The target was a toxin of the RelE/ParE family, from a type II toxin-antitoxin system of Oscillospiraceae.

Target sequence: MKYNVVFEQLAENDLTDIFEYICNKLHEPETAVRIYRSLKKDILSLETMPFRFALLEEKPYKSMGVRCIAIENYTAFYIPDNNTKTVHILRVLYNRRDWQAIL

Starting minibinder: NEEEELKKFEEAEERFAELVSKFNSTKDEKEKEEILEEMEEILEEVEGLREVFEDSSSFLARILFKFAKKLVIYFSRELQ

The predicted pose of the binder on its target:
């Protein structure tokens, strides 16, 4: 069964910020390409079996159904919705920054 | 035909990655300008593709467009 992966606006903003940082601050455009491909591959893998990763332990995120997937030094936070067959990507953050302040 | 458009998107993505590597490896400023021009052409193609796709593919096209736009801006600054 295949889910539709949809990025929430904040998650799209997170990706834009990541790529701008790698390019403009680090001056590493080839690294930006590699990271883009890693994020794309692993996030799209959620099209299948999106419940395979554990729920976050913290309240209220656990009861909301929030899960995460680690992709290199980034973590993508998401909620799979079986009723709509959609995976909602909420945020993509570096090294588990203080995500509780932004969910 | 979404299948044909998805293949065009994947080809654009791969070509863009090749151009990034080529830009970094060449010392010839005229070649860098030609590479940037090709990157800009791909950016226009991706912009058109993002409006054709549905579902996950529509998202991918939007992200590739934003990513490619940032790289084009970056490389434009490198040439100045």
């Amino acid at each position: 069964m295949k889910y539709n992966v949809v990025f929430e606006q904040l998650a799209e903003n997170d990706l834009t910020d990541i790529f701008e940082y790698i390019c403009n601050k680090l001056h590493e455009p080839e690294t930006a390409v590699r990271i883009y491909r890693s994020l794309k591959k692993d996030i799209l893998s959620l099209e299948t079996m999106p419940f395979r990763f554990a729920l976050l332990e913290e309240k209220p995120y656990k009861s909301m159904g929030v899960r995460c997937i680690a992709i290199e030094n980034y973590t993508a936070f998401y909620i799979p919705d079986n009723n709509t067959k959609t995976v909602h990507i909420l945020r993509v953050l570096y090294n588990r920054r203080d995500w509780q302040a932004i969910l | 035909n979404e299948e044909e458009e998805l293949k065009k998107f994947e080809e654009a993505e791969e070509r863009f990655a090749e151009l990034v590597s080529k830009f970094n490896s060449t010392k010839d400023e005229k070649e860098k300008e030609e590479i940037l021009e090709e990157m800009e052409e791909i950016l226009e193609e991706v912009e058109g593709l993002r409006e054709v796709f549905e579902d996950s593919s529509s998202f991918l096209a939007r992200i590739l467009f934003k990513f490619a736009k940032k790289l084009v801006i970056y490389f434009s600054r490198e040439l100045q």

The site spanned a strand (Asn4 to Phe7) and a helical surface, where Leu15, Phe19, Pro29, Val33, Tyr36 and Leu44 lay among charged residues such as Glu12, Arg37 and Lys40. All structures and binding effects here were model predictions, and experiments might show otherwise. Edits were always to the binder, and each variant was compared with the reference, the best design up to then.

The first variant changed aspartate 55 to arginine and leucine 71 to tryptophan. Asp55, in a loop, had touched the target's Asn4, and Leu71, in the third helix, its Cys23 and Pro29. The pair was expected to hurt binding. No reliable pose emerged, though either larger side chain might have crowded the interface.

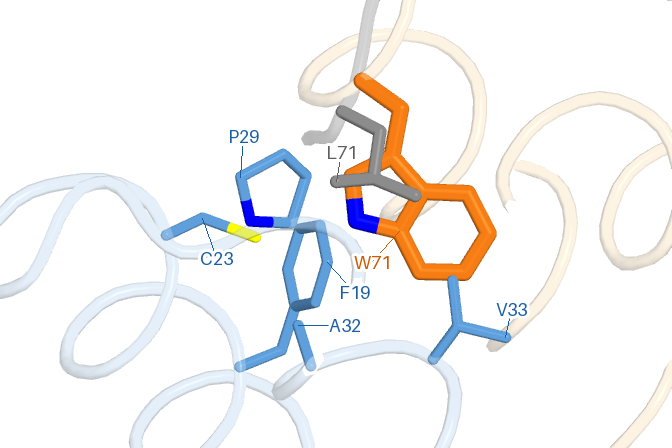
Leucine 71 to tryptophan near the target's Cys23 and Pro29, with the old side chain gray, the new orange and target residues blue. These views use one predicted model apiece and draw its polar contacts as dashes; the discussion ignores those that don't recur across predictions.

Next came glutamate 13 to aspartate, leucine 64 to arginine and phenylalanine 67 to tryptophan. All three had contacted the target's Tyr36; Glu13, in the first helix, also paired with its Lys40, and Phe67 met its Phe19, Ala32 and Val33. These edits were expected to hurt greatly, and the pose was uncertain. Added charge and bulk perhaps suited this greasy patch poorly.

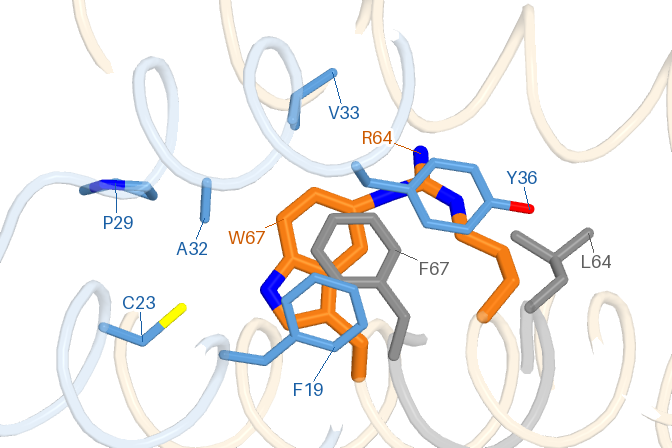
Phenylalanine 67 to tryptophan and leucine 64 to arginine, near the target's Phe19 and Tyr36.

Another variant combined valine 20 to asparagine, lysine 66 to tyrosine and tyrosine 74 to threonine. Val20 and Tyr74 had flanked the target's Pro29, while Lys66 paired with its Glu12. The set was expected to hurt badly. No dependable pose was found, but losing nonpolar cover and a salt bridge offered a plausible reason.

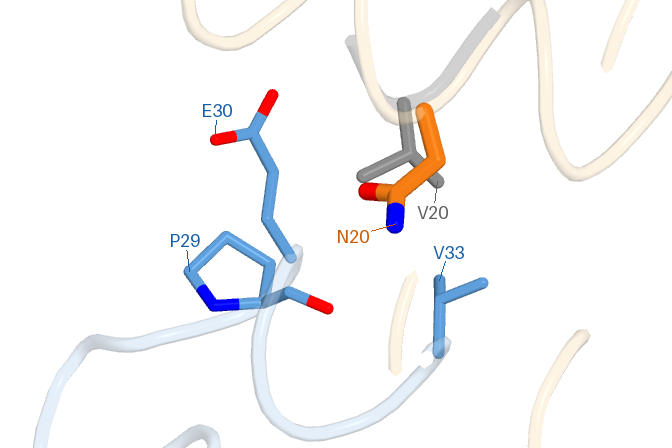
Valine 20 to asparagine, laid onto the earlier pose, beside the target's Pro29, Glu30 and Val33.

Valine 20 to methionine was then tried with serine 56 to aspartate and phenylalanine 59 to aspartate. Val20 had touched the target's Pro29, Glu30 and Val33, Ser56 had hydrogen-bonded to its strand and Glu47, and Phe59 had rested on its Phe7. Together they were expected to hurt severely. The pose was unresolved; burying two carboxylates may have been costly.

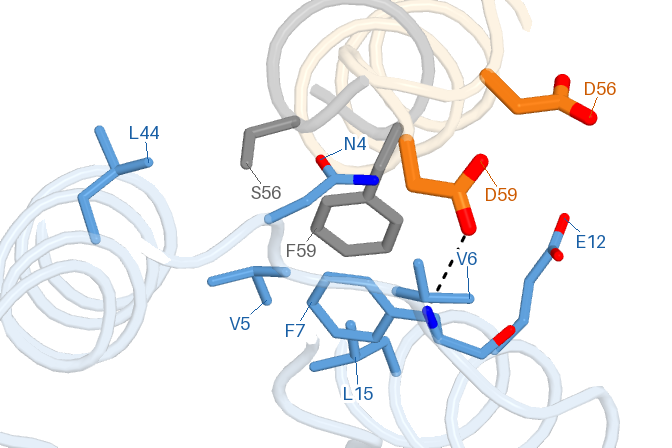
Phenylalanine 59 and serine 56, each to aspartate, near the target's Val5 and Phe7.

Leucine 60 to phenylalanine was paired with arginine 62 to lysine. These third-helix residues had respectively touched the target's Lys40 and Leu44 and formed a salt bridge with its Glu12. Little change was expected. The ring added the target's Phe7 and Tyr36 and the bridge survived, but losses elsewhere possibly offset the gain.

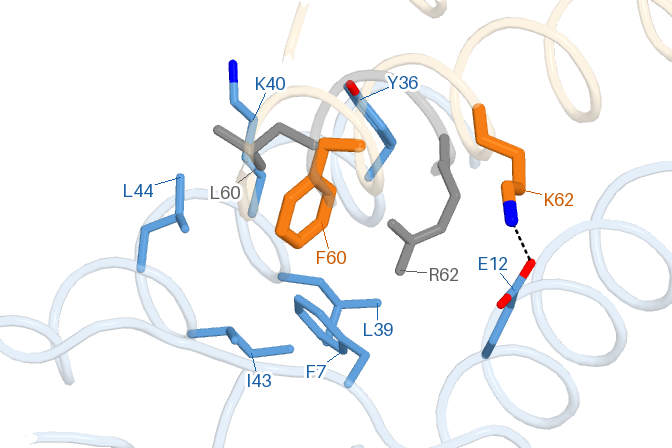
Leucine 60 to phenylalanine and arginine 62 to lysine, with the target's Phe7, Glu12 and Tyr36.

Isoleucine 63 to methionine altered a residue lying against the target's Leu15 and Tyr36. It was expected to help, and this variant became the reference. Met63 kept only Tyr36, while the binder's Phe59 reached Leu15 and its Glu13 paired with the target's Arg37. The flexible, unbranched chain may have let its neighbors settle.

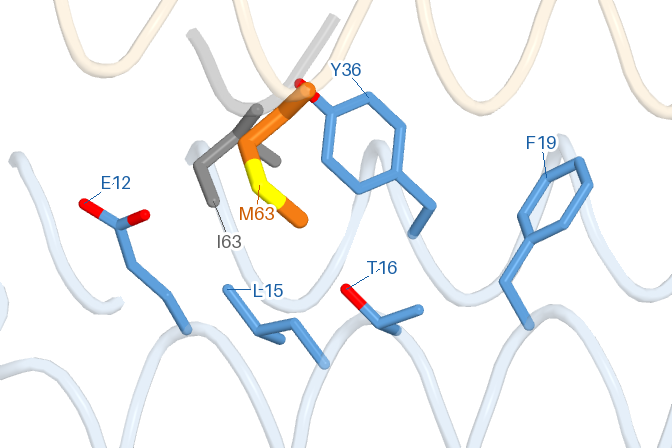
Isoleucine 63 to methionine, near the target's Leu15 and Tyr36.

Glutamate 13 to tryptophan and tyrosine 74 to glutamine followed. Glu13 had engaged the target's Tyr36, Arg37 and Lys40, and Tyr74 its Cys23, His27 and Pro29. The combination was expected to hurt considerably. It gave no trustworthy pose, possibly because it removed both salt bridging and aromatic packing.

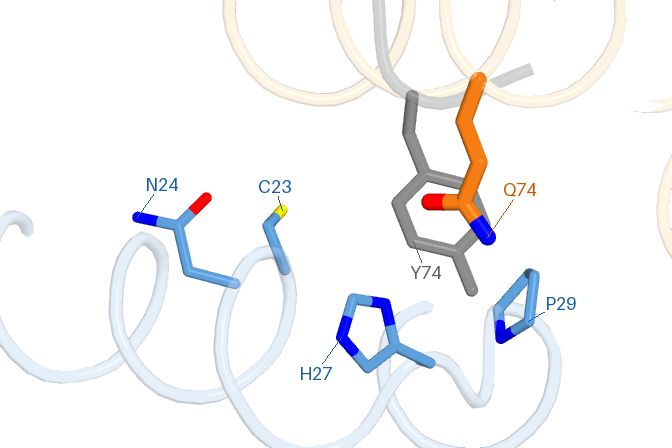
Tyrosine 74 to glutamine, near the target's Cys23, His27 and Pro29.

A further variant carried glutamate 14 to isoleucine, serine 21 to asparagine and phenylalanine 67 to tyrosine. Glu14 had grazed the target's Arg37, Ser21 had hydrogen-bonded to its Glu30, and Phe67 now lay on its Thr16, Phe19 and Tyr36. The three were expected to hurt markedly. A buried hydroxyl was one possible cause, though no convincing pose was available.

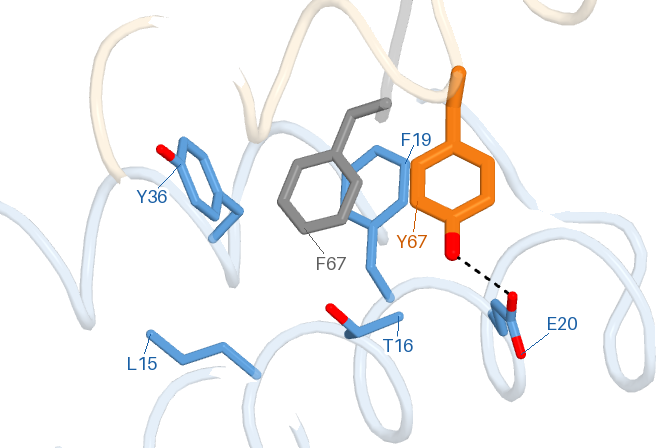
Phenylalanine 67 to tyrosine, near the target's Thr16, Phe19 and Tyr36.

Leucine 60 to phenylalanine returned alone, with Leu60 now packing only against the target's Lys40. This time it was expected to help, and it was kept. The pose shifted, and the ring nestled among the target's Phe7, Phe19, Tyr36, Leu39, Lys40, Ile43 and Leu44. It apparently filled a hydrophobic pocket, perhaps more accessible with Met63 present.

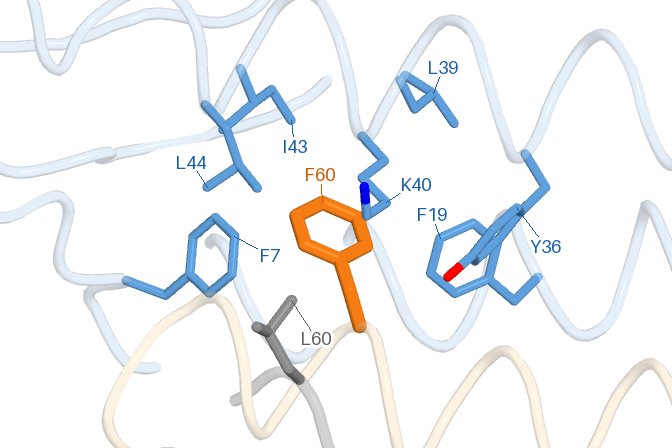
Leucine 60 to phenylalanine, among the target's Phe7, Phe19, Tyr36 and Leu44.

Glutamate 14 to aspartate came with lysine 30 to aspartate. Glu14 had only brushed the target's Arg37, and Lys30, in the second helix, had no lasting target contact. Binding was expected to stay about level. Asp14 formed a salt bridge with Arg37, but the pose moved and other first-helix packing was lost, perhaps cancelling the benefit.

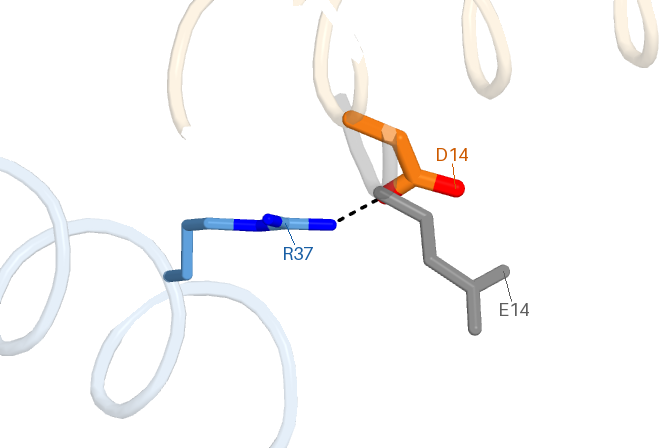
Glutamate 14 to aspartate, beside the target's Arg37.

Glutamate 10 to tyrosine replaced a first-helix residue at the fringe of the target's Lys40. The edit was expected to hurt. Tyrosine made no closer contact, and the binder's Phe60 lost the target's Leu39 and Ile43. Removing an acid near a lysine may also have mattered.

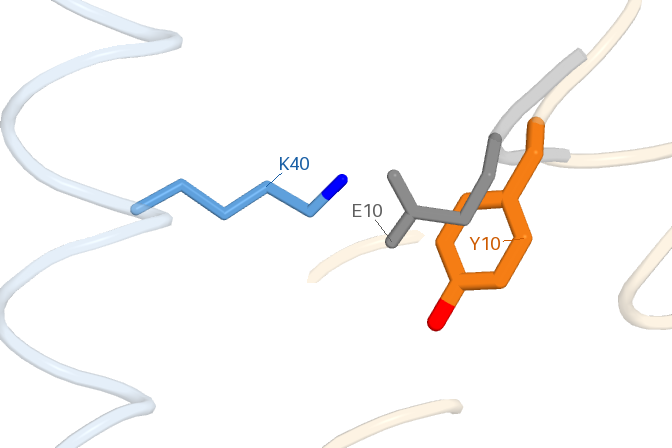
Glutamate 10 to tyrosine, beside the target's Lys40.

Glutamate 14 to aspartate reappeared with serine 57 to glutamine and phenylalanine 67 to leucine. Glu14 had skimmed the target's Arg37, Ser57 had no regular partner, and Phe67 had moved onto the target's Ile22, Leu26, Ala32 and Val33. The trio was expected to help and entered the reference. Asp14 bridged to Arg37, Gln57 lightly touched the target's Lys40 and Leu44, and Leu67 met its Phe19, Ala32, Val33 and Tyr36. Leucine may have fitted better, but no edit could be credited separately.

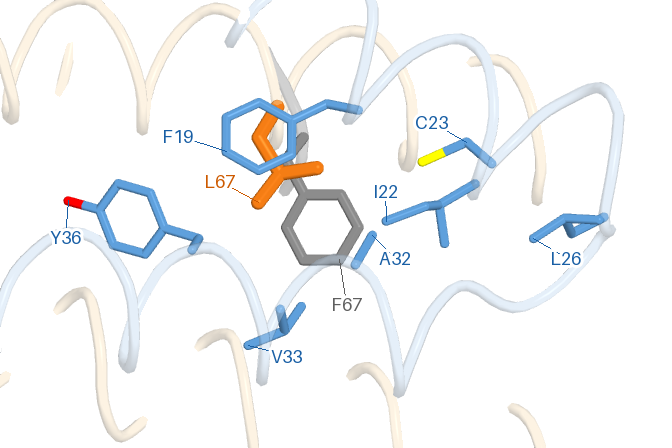
Phenylalanine 67 to leucine, near the target's Phe19, Val33 and Tyr36.

Glutamate 45 to threonine and glutamate 47 to lysine changed second-helix residues with no persistent target contact. They were expected to help, and both were carried forward. Neither new residue engaged the target, and the mixed gains and losses elsewhere did not explain the result.

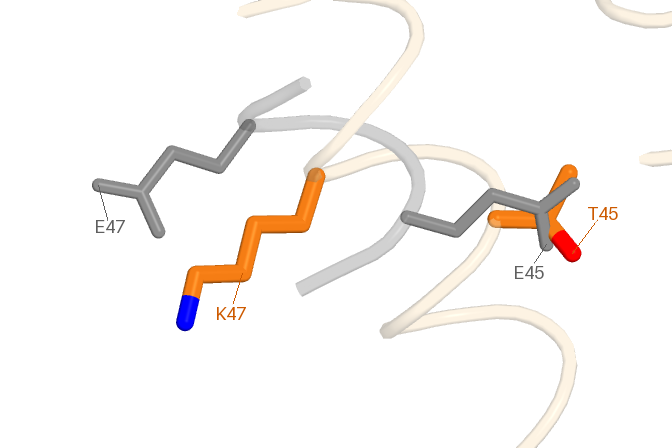
Glutamate 45 to threonine and glutamate 47 to lysine, with no target residue close enough to draw.

Alanine 17 to phenylalanine, valine 20 to phenylalanine and asparagine 24 to tryptophan all fell in the first helix. Ala17 had touched the target's Arg37, Val20 its Pro29, Glu30 and Val33, and Asn24 had scarcely reached Pro29 and Glu30. The edits were expected to hurt substantially. All three rings made contact, but the binder lost Asp14's salt bridge and Ser21's hydrogen bond, suggesting that bulk displaced the helix.

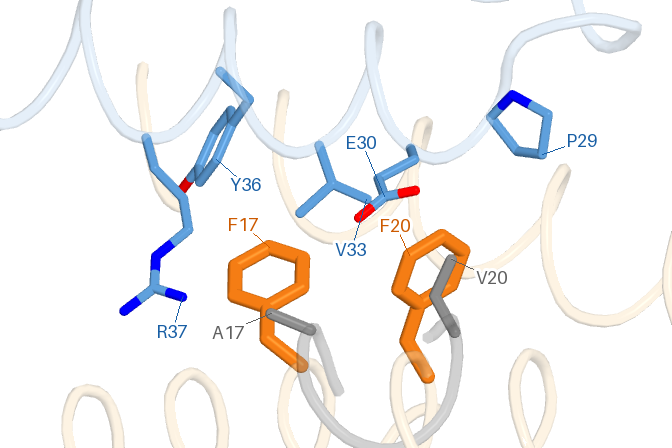
Valine 20 and alanine 17, each to phenylalanine, near the target's Pro29, Val33 and Arg37.

Valine 52 to alanine, serine 56 to proline and arginine 62 to lysine were tried together. Val52 had no stable target contact, Ser56 had hydrogen-bonded to the backbone of the target's Val5, and Arg62 had grazed its Glu12. No real change was expected. Pro56 gave up that bond but packed against the target's Val5, Phe7 and Leu44, perhaps an even trade.

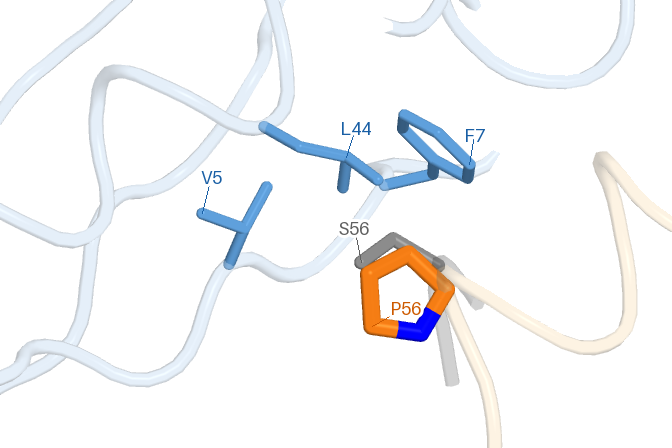
Serine 56 to proline, near the target's Val5, Phe7 and Leu44.

Arginine 62 to lysine was also tried alone, with Arg62 still marginally touching the target's Glu12. It was expected to make little difference. Lys62 held no consistent contact, so there had probably been little to lose.

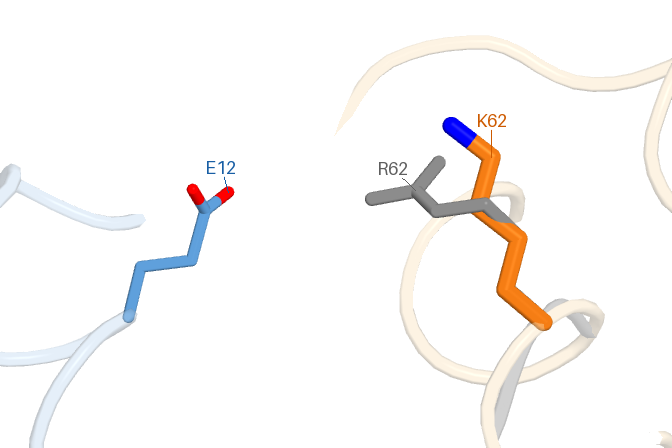
Arginine 62 to lysine, beside the target's Glu12.

The best design therefore carried Asp14, Thr45, Lys47, Gln57, Phe60, Met63 and Leu67. It was predicted to bind far better than the start, with a confidently modelled interface.

Final sequence: NEEEELKKFEEAEDRFAELVSKFNSTKDEKEKEEILEEMEEILETVKGLREVFEDSQSFFARMLFKLAKKLVIYFSRELQ

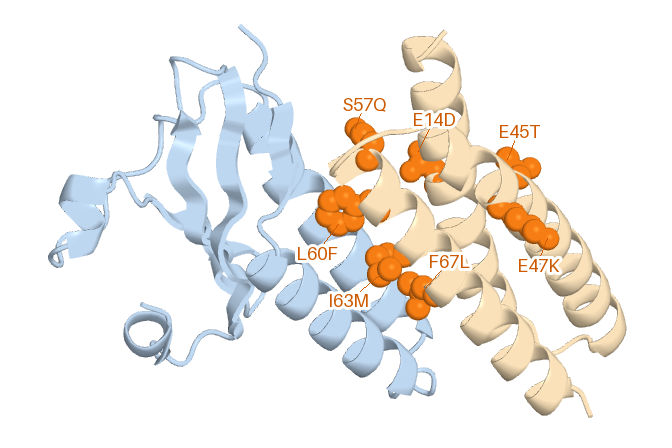
The final complex, with the target pale blue, the binder pale orange and side chains differing from the start as orange spheres.

The predictions favored a hydrophobic third helix. Its best-supported features were phenylalanine at binder position 60, in the pocket between the target's Phe7 and Tyr36, and flexible methionine at 63. The binder's Phe59 and Leu67 extended this core, while Leu71, Tyr74 and Phe75 covered the target's Leu26 to Pro29. On the first helix, the favored arrangement put acids at 13 and 14, facing the target's Lys40 and Arg37, and compact residues at 17, 20 and 21. Position 56 accepted serine or proline, and 62 either basic residue. The predictions disfavored tyrosine at 10 and, on the evidence of combined edits only, charges in the core, tryptophan or tyrosine at 67, smaller polar residues at 74, and a cluster of large rings on the first helix.